Client: The target is an Actinomycetota protein with a tyrosine-specific protein phosphatase domain: MSTWFRTYGFADVLDGLLIGAYPLDAEDVAMLEWVGVQRILNLVEDREYDFAQRGVIESALADAGIQECRLALTDYGGLSPDELEAAVQAVLAWLEEGLRTYVHCRAGWQRSAAVAAGVIALRDGIDIDDALAAVQRRKPSADPLPHQREDLRRWWEGRKPATRPRADGAR

The starting binder is a nanobody, numbered sequentially along its chain: EVQLVESGGGQVETGGSLRLSCQASGSTFSIYNMAWFRQRPGKEREFVATITASRGLTTYGSSVKGRFTISRDNAKSTVYLQMNSLKPEDTAVYYCYAYDGDTSSWGQGTQVTVSS

Folding the sequences together gives this model.
Amino acid sequence: MSTWFRTYGFADVLDGLLIGAYPLDAEDVAMLEWVGVQRILNLVEDREYDFAQRGVIESALADAGIQECRLALTDYGGLSPDELEAAVQAVLAWLEEGLRTYVHCRAGWQRSAAVAAGVIALRDGIDIDDALAAVQRRKPSADPLPHQREDLRRWWEGRKPATRPRADGAR
Amino acid sequence: EVQLVESGGGQVETGGSLRLSCQASGSTFSIYNMAWFRQRPGKEREFVATITASRGLTTYGSSVKGRFTISRDNAKSTVYLQMNSLKPEDTAVYYCYAYDGDTSSWGQGTQVTVSS
């Protein structure tokens, strides 16, 4: 593994879902293959890559048979409801197919943690703050910025039916 | 900061072989992942081959796999590209590239011309 990938790492945060740093080189991709990753949701913006990094990683992913979807989220930026929804739904679709999925940003601390929290909240039907805590328990370095946490809460609240309260008959 | 100088380019006939070298200086070579890229006439620069610093793991672009071999000699601070079974489509400027996650560096390039 590269020094970068060793330093920032990756972790299982749900059965079949991992989050972490972007792979720097072909050895990092080989590690992702070895742990059984089949799909990657890549949240890194083009400007965060050296031009040559993309060519190296794309070739390594092809060799490993790992399929990548890119959905760039602004580094240190806000998380729009549409982008969060698209990212969370892409991950849920792969998990439903039984595919081991890796969600990464650059360091694996902020953007990927927020997306993973959204996935857990929807899959398990729990509050978004509890979902983020579950992510942090598995990867303690996961720490979305305060404004990203507010964006995540706003997205979560916007998904709930707003027109009438649901009767709680399942207690 | 690492500085890179390519050599070994030239003209060769179809089916021939050529070996490119890239000499590194100005920083510790052994920490850098090394790669070769090329720019064919009228095309964007494209990935050719890489070799990692840690375990020397290699990967290749699909158009060169099986014909080209990347290697490194840390004692000489040098990375090589052995090019066999050359085709006219391999005509390009070949660039050496070094990266370690924090910094990257490019060589100036060496021309390879494969005549039909």

Where does it sit?

Consultant: On an acidic patch spanning the target's L24 to E27 and D50 to D63. CDR2 meets E27, CDR3 reaches D25 and D50, and framework aromatics cover F51, A52 and V56. All structures and binding effects here are computed, not measured.

Client: What does T50G in CDR2 do?

Consultant: Computed binding goes down sharply. The binder's T50 rests against the target's V56, and with glycine no reliable pose emerges. Losing the side chain probably leaves a hollow beside that valine.

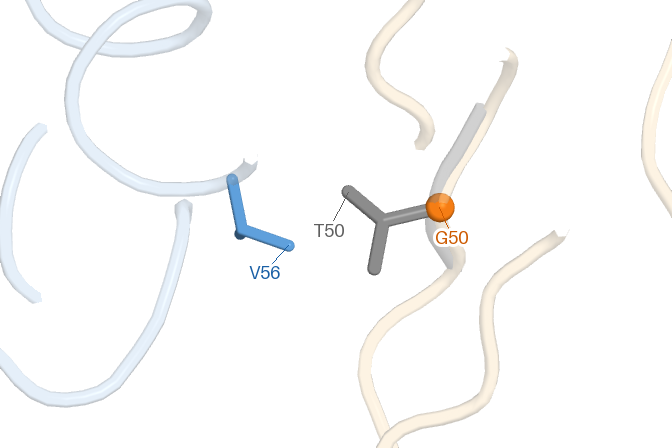
T50G overlaid on the parent pose near target V56, with the old side chain gray, the new orange and target residues blue. Each close-up shows one of several predicted models, with close polar atoms joined by dashes; the discussion ignores those that don't recur across predictions.

Client: And T59N+Y97M+Y99R?

Consultant: This variant is far inferior by the score, with no dependable placement. In CDR3, Y97 hydrogen-bonds to the target's D50, and Y99 lies against its L24, D25 and V56; CDR2's T59 only grazes the site. Removing both rings may cost too much packing, but the three effects cannot be separated.

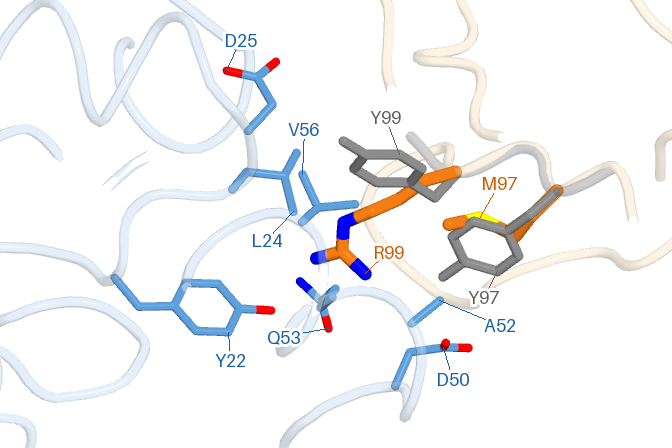
Y97M and Y99R overlaid on the parent pose near target L24, D25, D50 and V56.

Client: What about T52S in CDR2?

Consultant: It is predicted to be strongly deleterious. The binder's T52 packs against the target's D25 and E27 and hydrogen-bonds to E27. Serine keeps a hydroxyl, yet yields no trustworthy pose, suggesting that threonine's methyl group supplies packing or aims that hydroxyl.

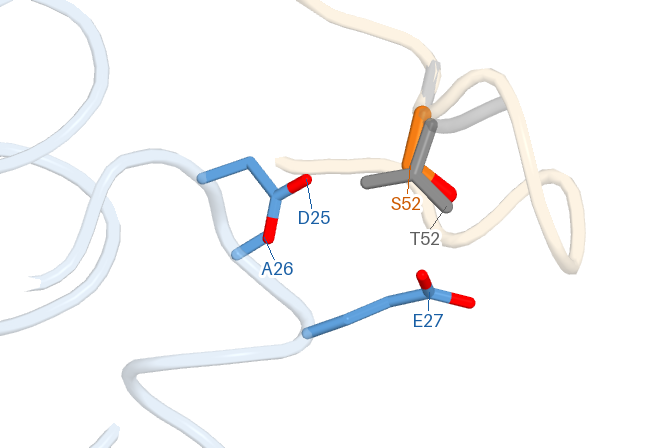
T52S beside target D25, A26 and E27.

Client: How does T52W+L57W+Y99E fare?

Consultant: Computed binding falls steeply, and the complex becomes uncertain. The binder's T52 and L57 fit around the target's E27, where two tryptophans may be too bulky. Glutamate at 99 could also be repelled by the target's D25. Any of these might be responsible.

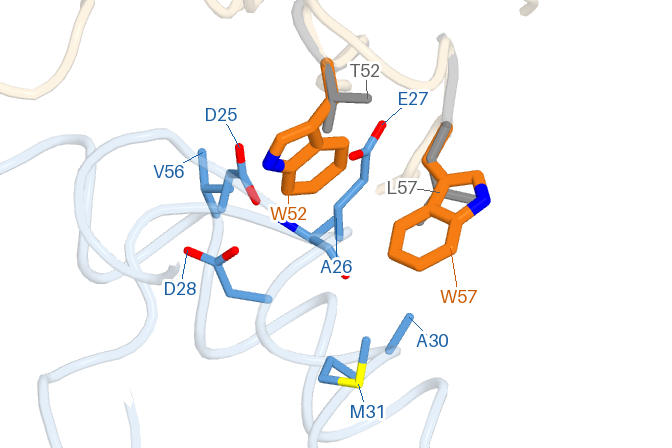
T52W and L57W overlaid on the parent pose near target D25, A26 and E27.

Client: What happens with R55M in CDR2?

Consultant: It is superior by the score and becomes the parent sequence. Like arginine, methionine packs against the target's E27 and hydrogen-bonds to it through the backbone, so neither contact needs a positive charge. Elsewhere, the binder's N33 stops packing on target D25. These contacts do not explain the gain.

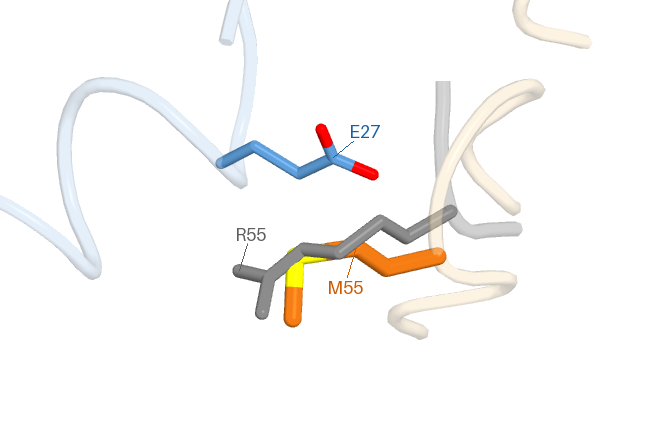
R55M beside target E27.

Client: And S54A+Y97L+S104G on that parent?

Consultant: Computed binding goes up, so all three replacements are carried forward. In this parent, the binder's S54 only brushes target E27, whereas A54 makes a backbone hydrogen bond to it. Y97 gives up its packing on target A52, and S104 its faint contact with D50; neither new residue touches the target steadily.

Meanwhile, the binder's Y60 gains a backbone hydrogen bond to target S59, and its D102 a salt bridge with target R106. The nanobody may settle differently, though no single replacement can be credited.

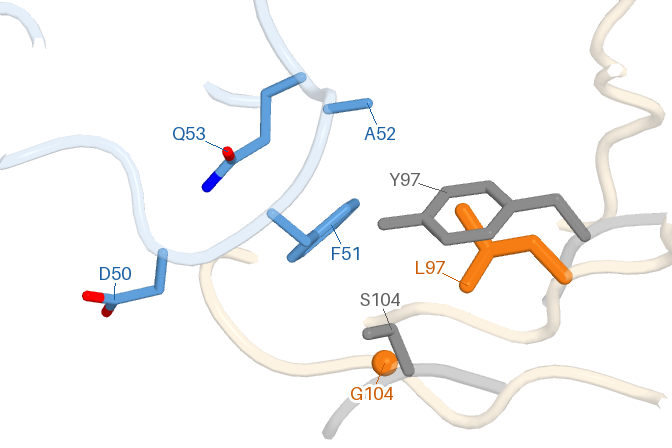
Y97L and S104G near target D50, F51 and A52.

Client: What about Y99M+D100W+D102N in CDR3?

Consultant: The set is predicted to be highly deleterious, leaving no credible pose. Neutral asparagine cannot keep D102's salt bridge with the target's R106. The binder also loses the Y99 ring and gains bulk at 100, which only skims target S2 and T3, so the charge is just one suspect.

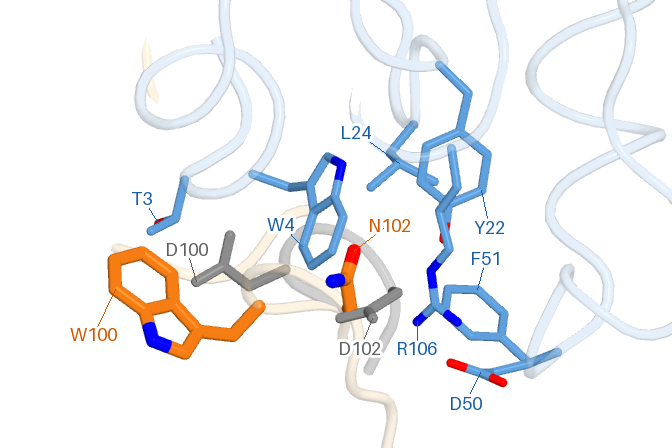
D100W and D102N overlaid on the parent pose near target T3 and R106.

Client: And A54S+M55T+D102N?

Consultant: By the score it is much inferior, and its placement is unresolved. The binder's A54 and M55 both hold target E27 through the backbone, and a branched threonine might disturb that turn. The charge facing target R106 goes too, but again alongside other changes.

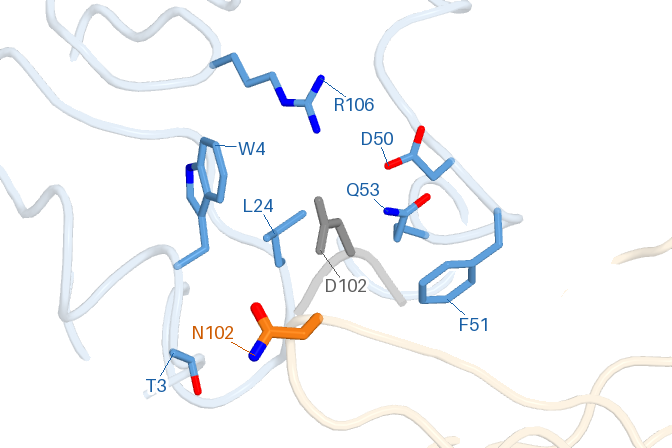
D102N overlaid on the parent pose near target R106.

Client: What does T58I+G101N+G104E give?

Consultant: A large drop in computed binding, with no convincing pose. The binder's T58 only grazes target D63, G101 skims S2, L24 and Q53, and G104 has no steady contact. Perhaps CDR3 needs its glycines' flexibility, or the added glutamate is unwelcome near an acidic surface.

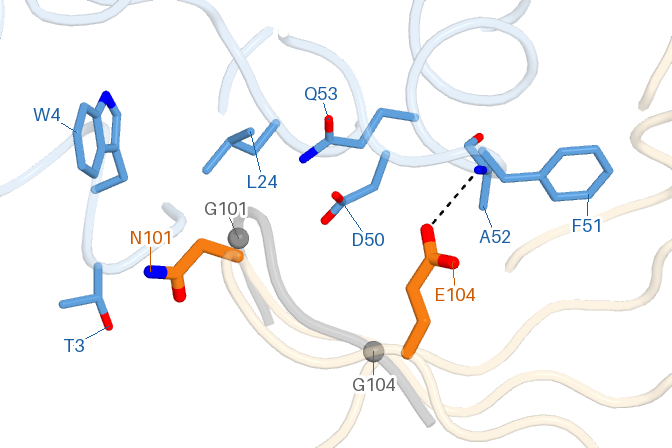
G101N and G104E near target L24, D50 and Q53.

Client: How about A53N+D100L+T103V?

Consultant: Computed binding goes down. In CDR2, N53 touches the target's E27 as lightly as alanine does. In CDR3, L100 loses the aspartate's faint contact with target S2 and T3, while V103 just reaches F51. The added hydrophobic groups find little to cover, but these small shifts do not clearly explain the decline.

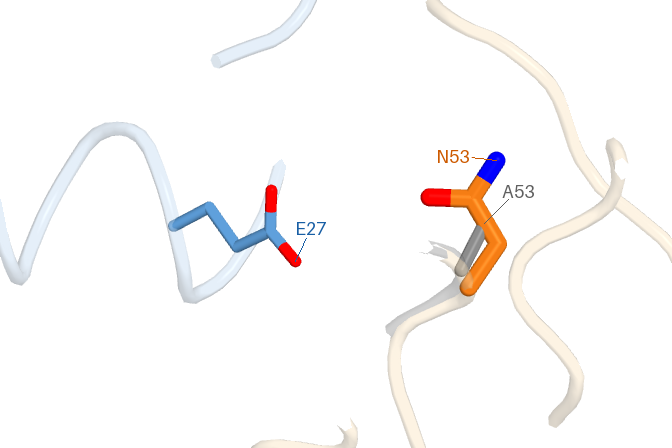
A53N beside target E27.

Client: What if arginine returns, with M55R?

Consultant: That variant is far inferior by the score. R55 keeps the backbone bond and packing with target E27 and adds a salt bridge, and the binder's N33, T52 and Y99 gain packing on target D25 or A26. However, its T59 and Y60 lose their hydrogen bonds to target S59. Arginine may draw the nanobody toward one edge of the site at the other's expense. The predictions prefer methionine in both backgrounds.

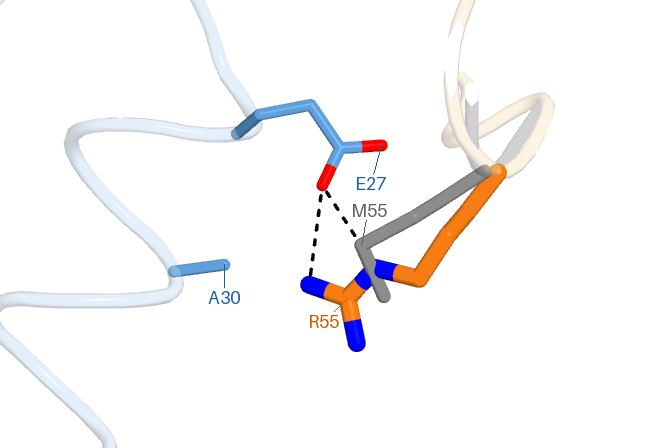
M55R near target E27 and A30.

Client: And G56P+D100G+G104T?

Consultant: It is predicted to be severely deleterious. The nanobody takes a different pose, with G100 making backbone hydrogen bonds to the target's F10, D12 and R138, and T104 resting on its M1. P56 loses the glycine's slight contact with target E27. Proline may distort the CDR2 turn, though it is not isolated here.

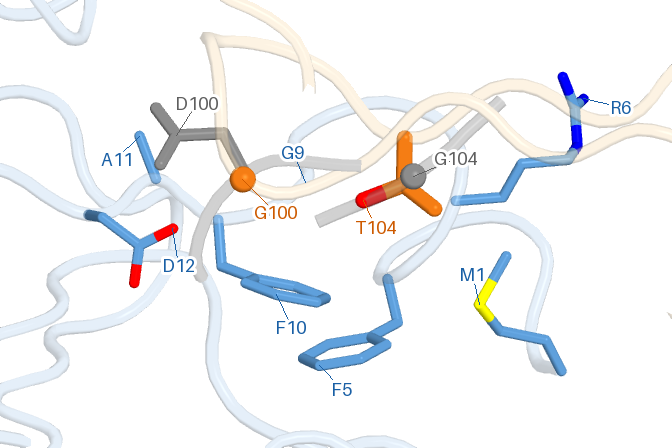
D100G and G104T near target M1, F10 and D12, with the old binder overlaid on the new pose.

Client: What does A53N do alone?

Consultant: Computed binding drops heavily, and no reliable pose remains. The binder's A53 hardly touches target E27, so a larger side chain may upset the loop's shape instead. The contacts do not explain why the loss is milder alongside D100L+T103V.

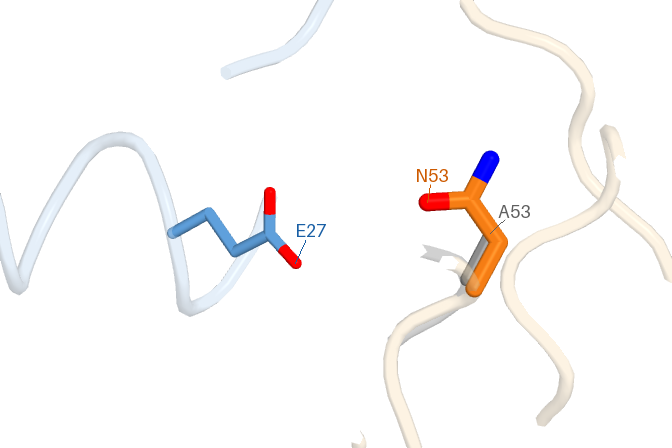
A53N overlaid on the parent pose near target E27.

Client: And T58Y+Y99M+D100H?

Consultant: The score ranks it far inferior, without a settled complex. All three original residues touch the target lightly: T58 at D63, Y99 at L24, D25 and V56, and D100 at S2 and T3. Added bulk or the missing tyrosine could be at fault.

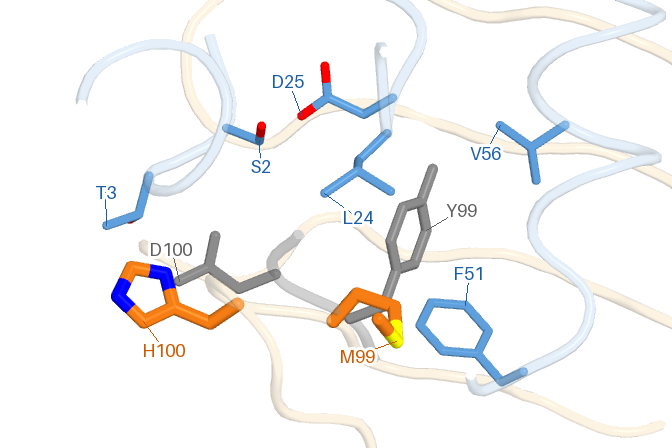
Y99M and D100H overlaid on the parent pose near target S2, T3, L24 and D25.

Client: What about Y99F?

Consultant: The replacement is predicted to be strongly deleterious, and no dependable pose survives. Only a hydroxyl is removed, from a residue that merely brushes the target's L24, D25 and V56. That group may suit the polar surroundings of D25 or support CDR3, but the contacts do not establish why it matters.

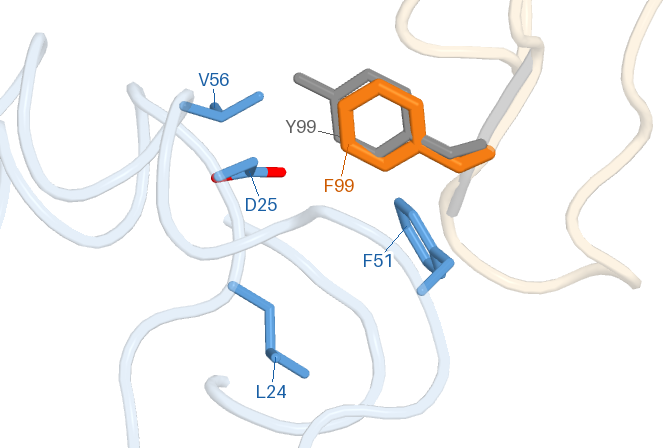
Y99F overlaid on the parent pose near target L24, D25 and V56.

Client: Which design comes out best overall?

Consultant: The one with S54A+R55M+Y97L+S104G. It is far superior to the start by the score, and its predicted interface is moderately confident.

Its sequence is: EVQLVESGGGQVETGGSLRLSCQASGSTFSIYNMAWFRQRPGKEREFVATITAAMGLTTYGSSVKGRFTISRDNAKSTVYLQMNSLKPEDTAVYYCLAYDGDTGSWGQGTQVTVSS

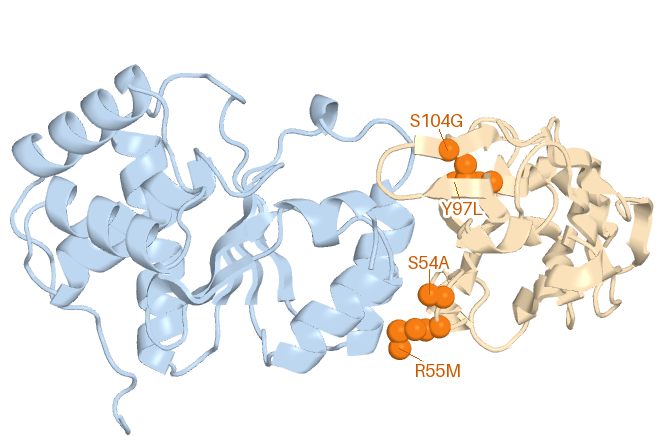
The final complex, with the target pale blue, the binder pale orange and side chains differing from the start as orange spheres.

Client: So what does this target want from a binder?

Consultant: The predictions favor a CDR2 fitted closely around the target's E27, with threonine at 52, backbone hydrogen bonds from 54 and 55, and packing from L57. They prefer neutral methionine to arginine at 55, despite the neighboring acid.

Around that core, the binder's N33 hydrogen-bonds to target D25, and aromatic F37 and F47 cover target A52 and G55, V56 and S59. The binder's T59 and Y60 bond to target S59, while K65 and D102 pair with the opposite charges of target D63 and R106. These contacts mark the best model, though none is tested in isolation.

Single replacements argue for keeping threonine at binder positions 50 and 52, alanine at 53 and tyrosine at 99. Combined ones suggest, less firmly, avoiding bulky CDR2 residues, filling in CDR3's glycines or neutralizing D102. Above all, the predictions favor holding both E27 and the S59 to D63 stretch of the target over adding a salt bridge at one edge.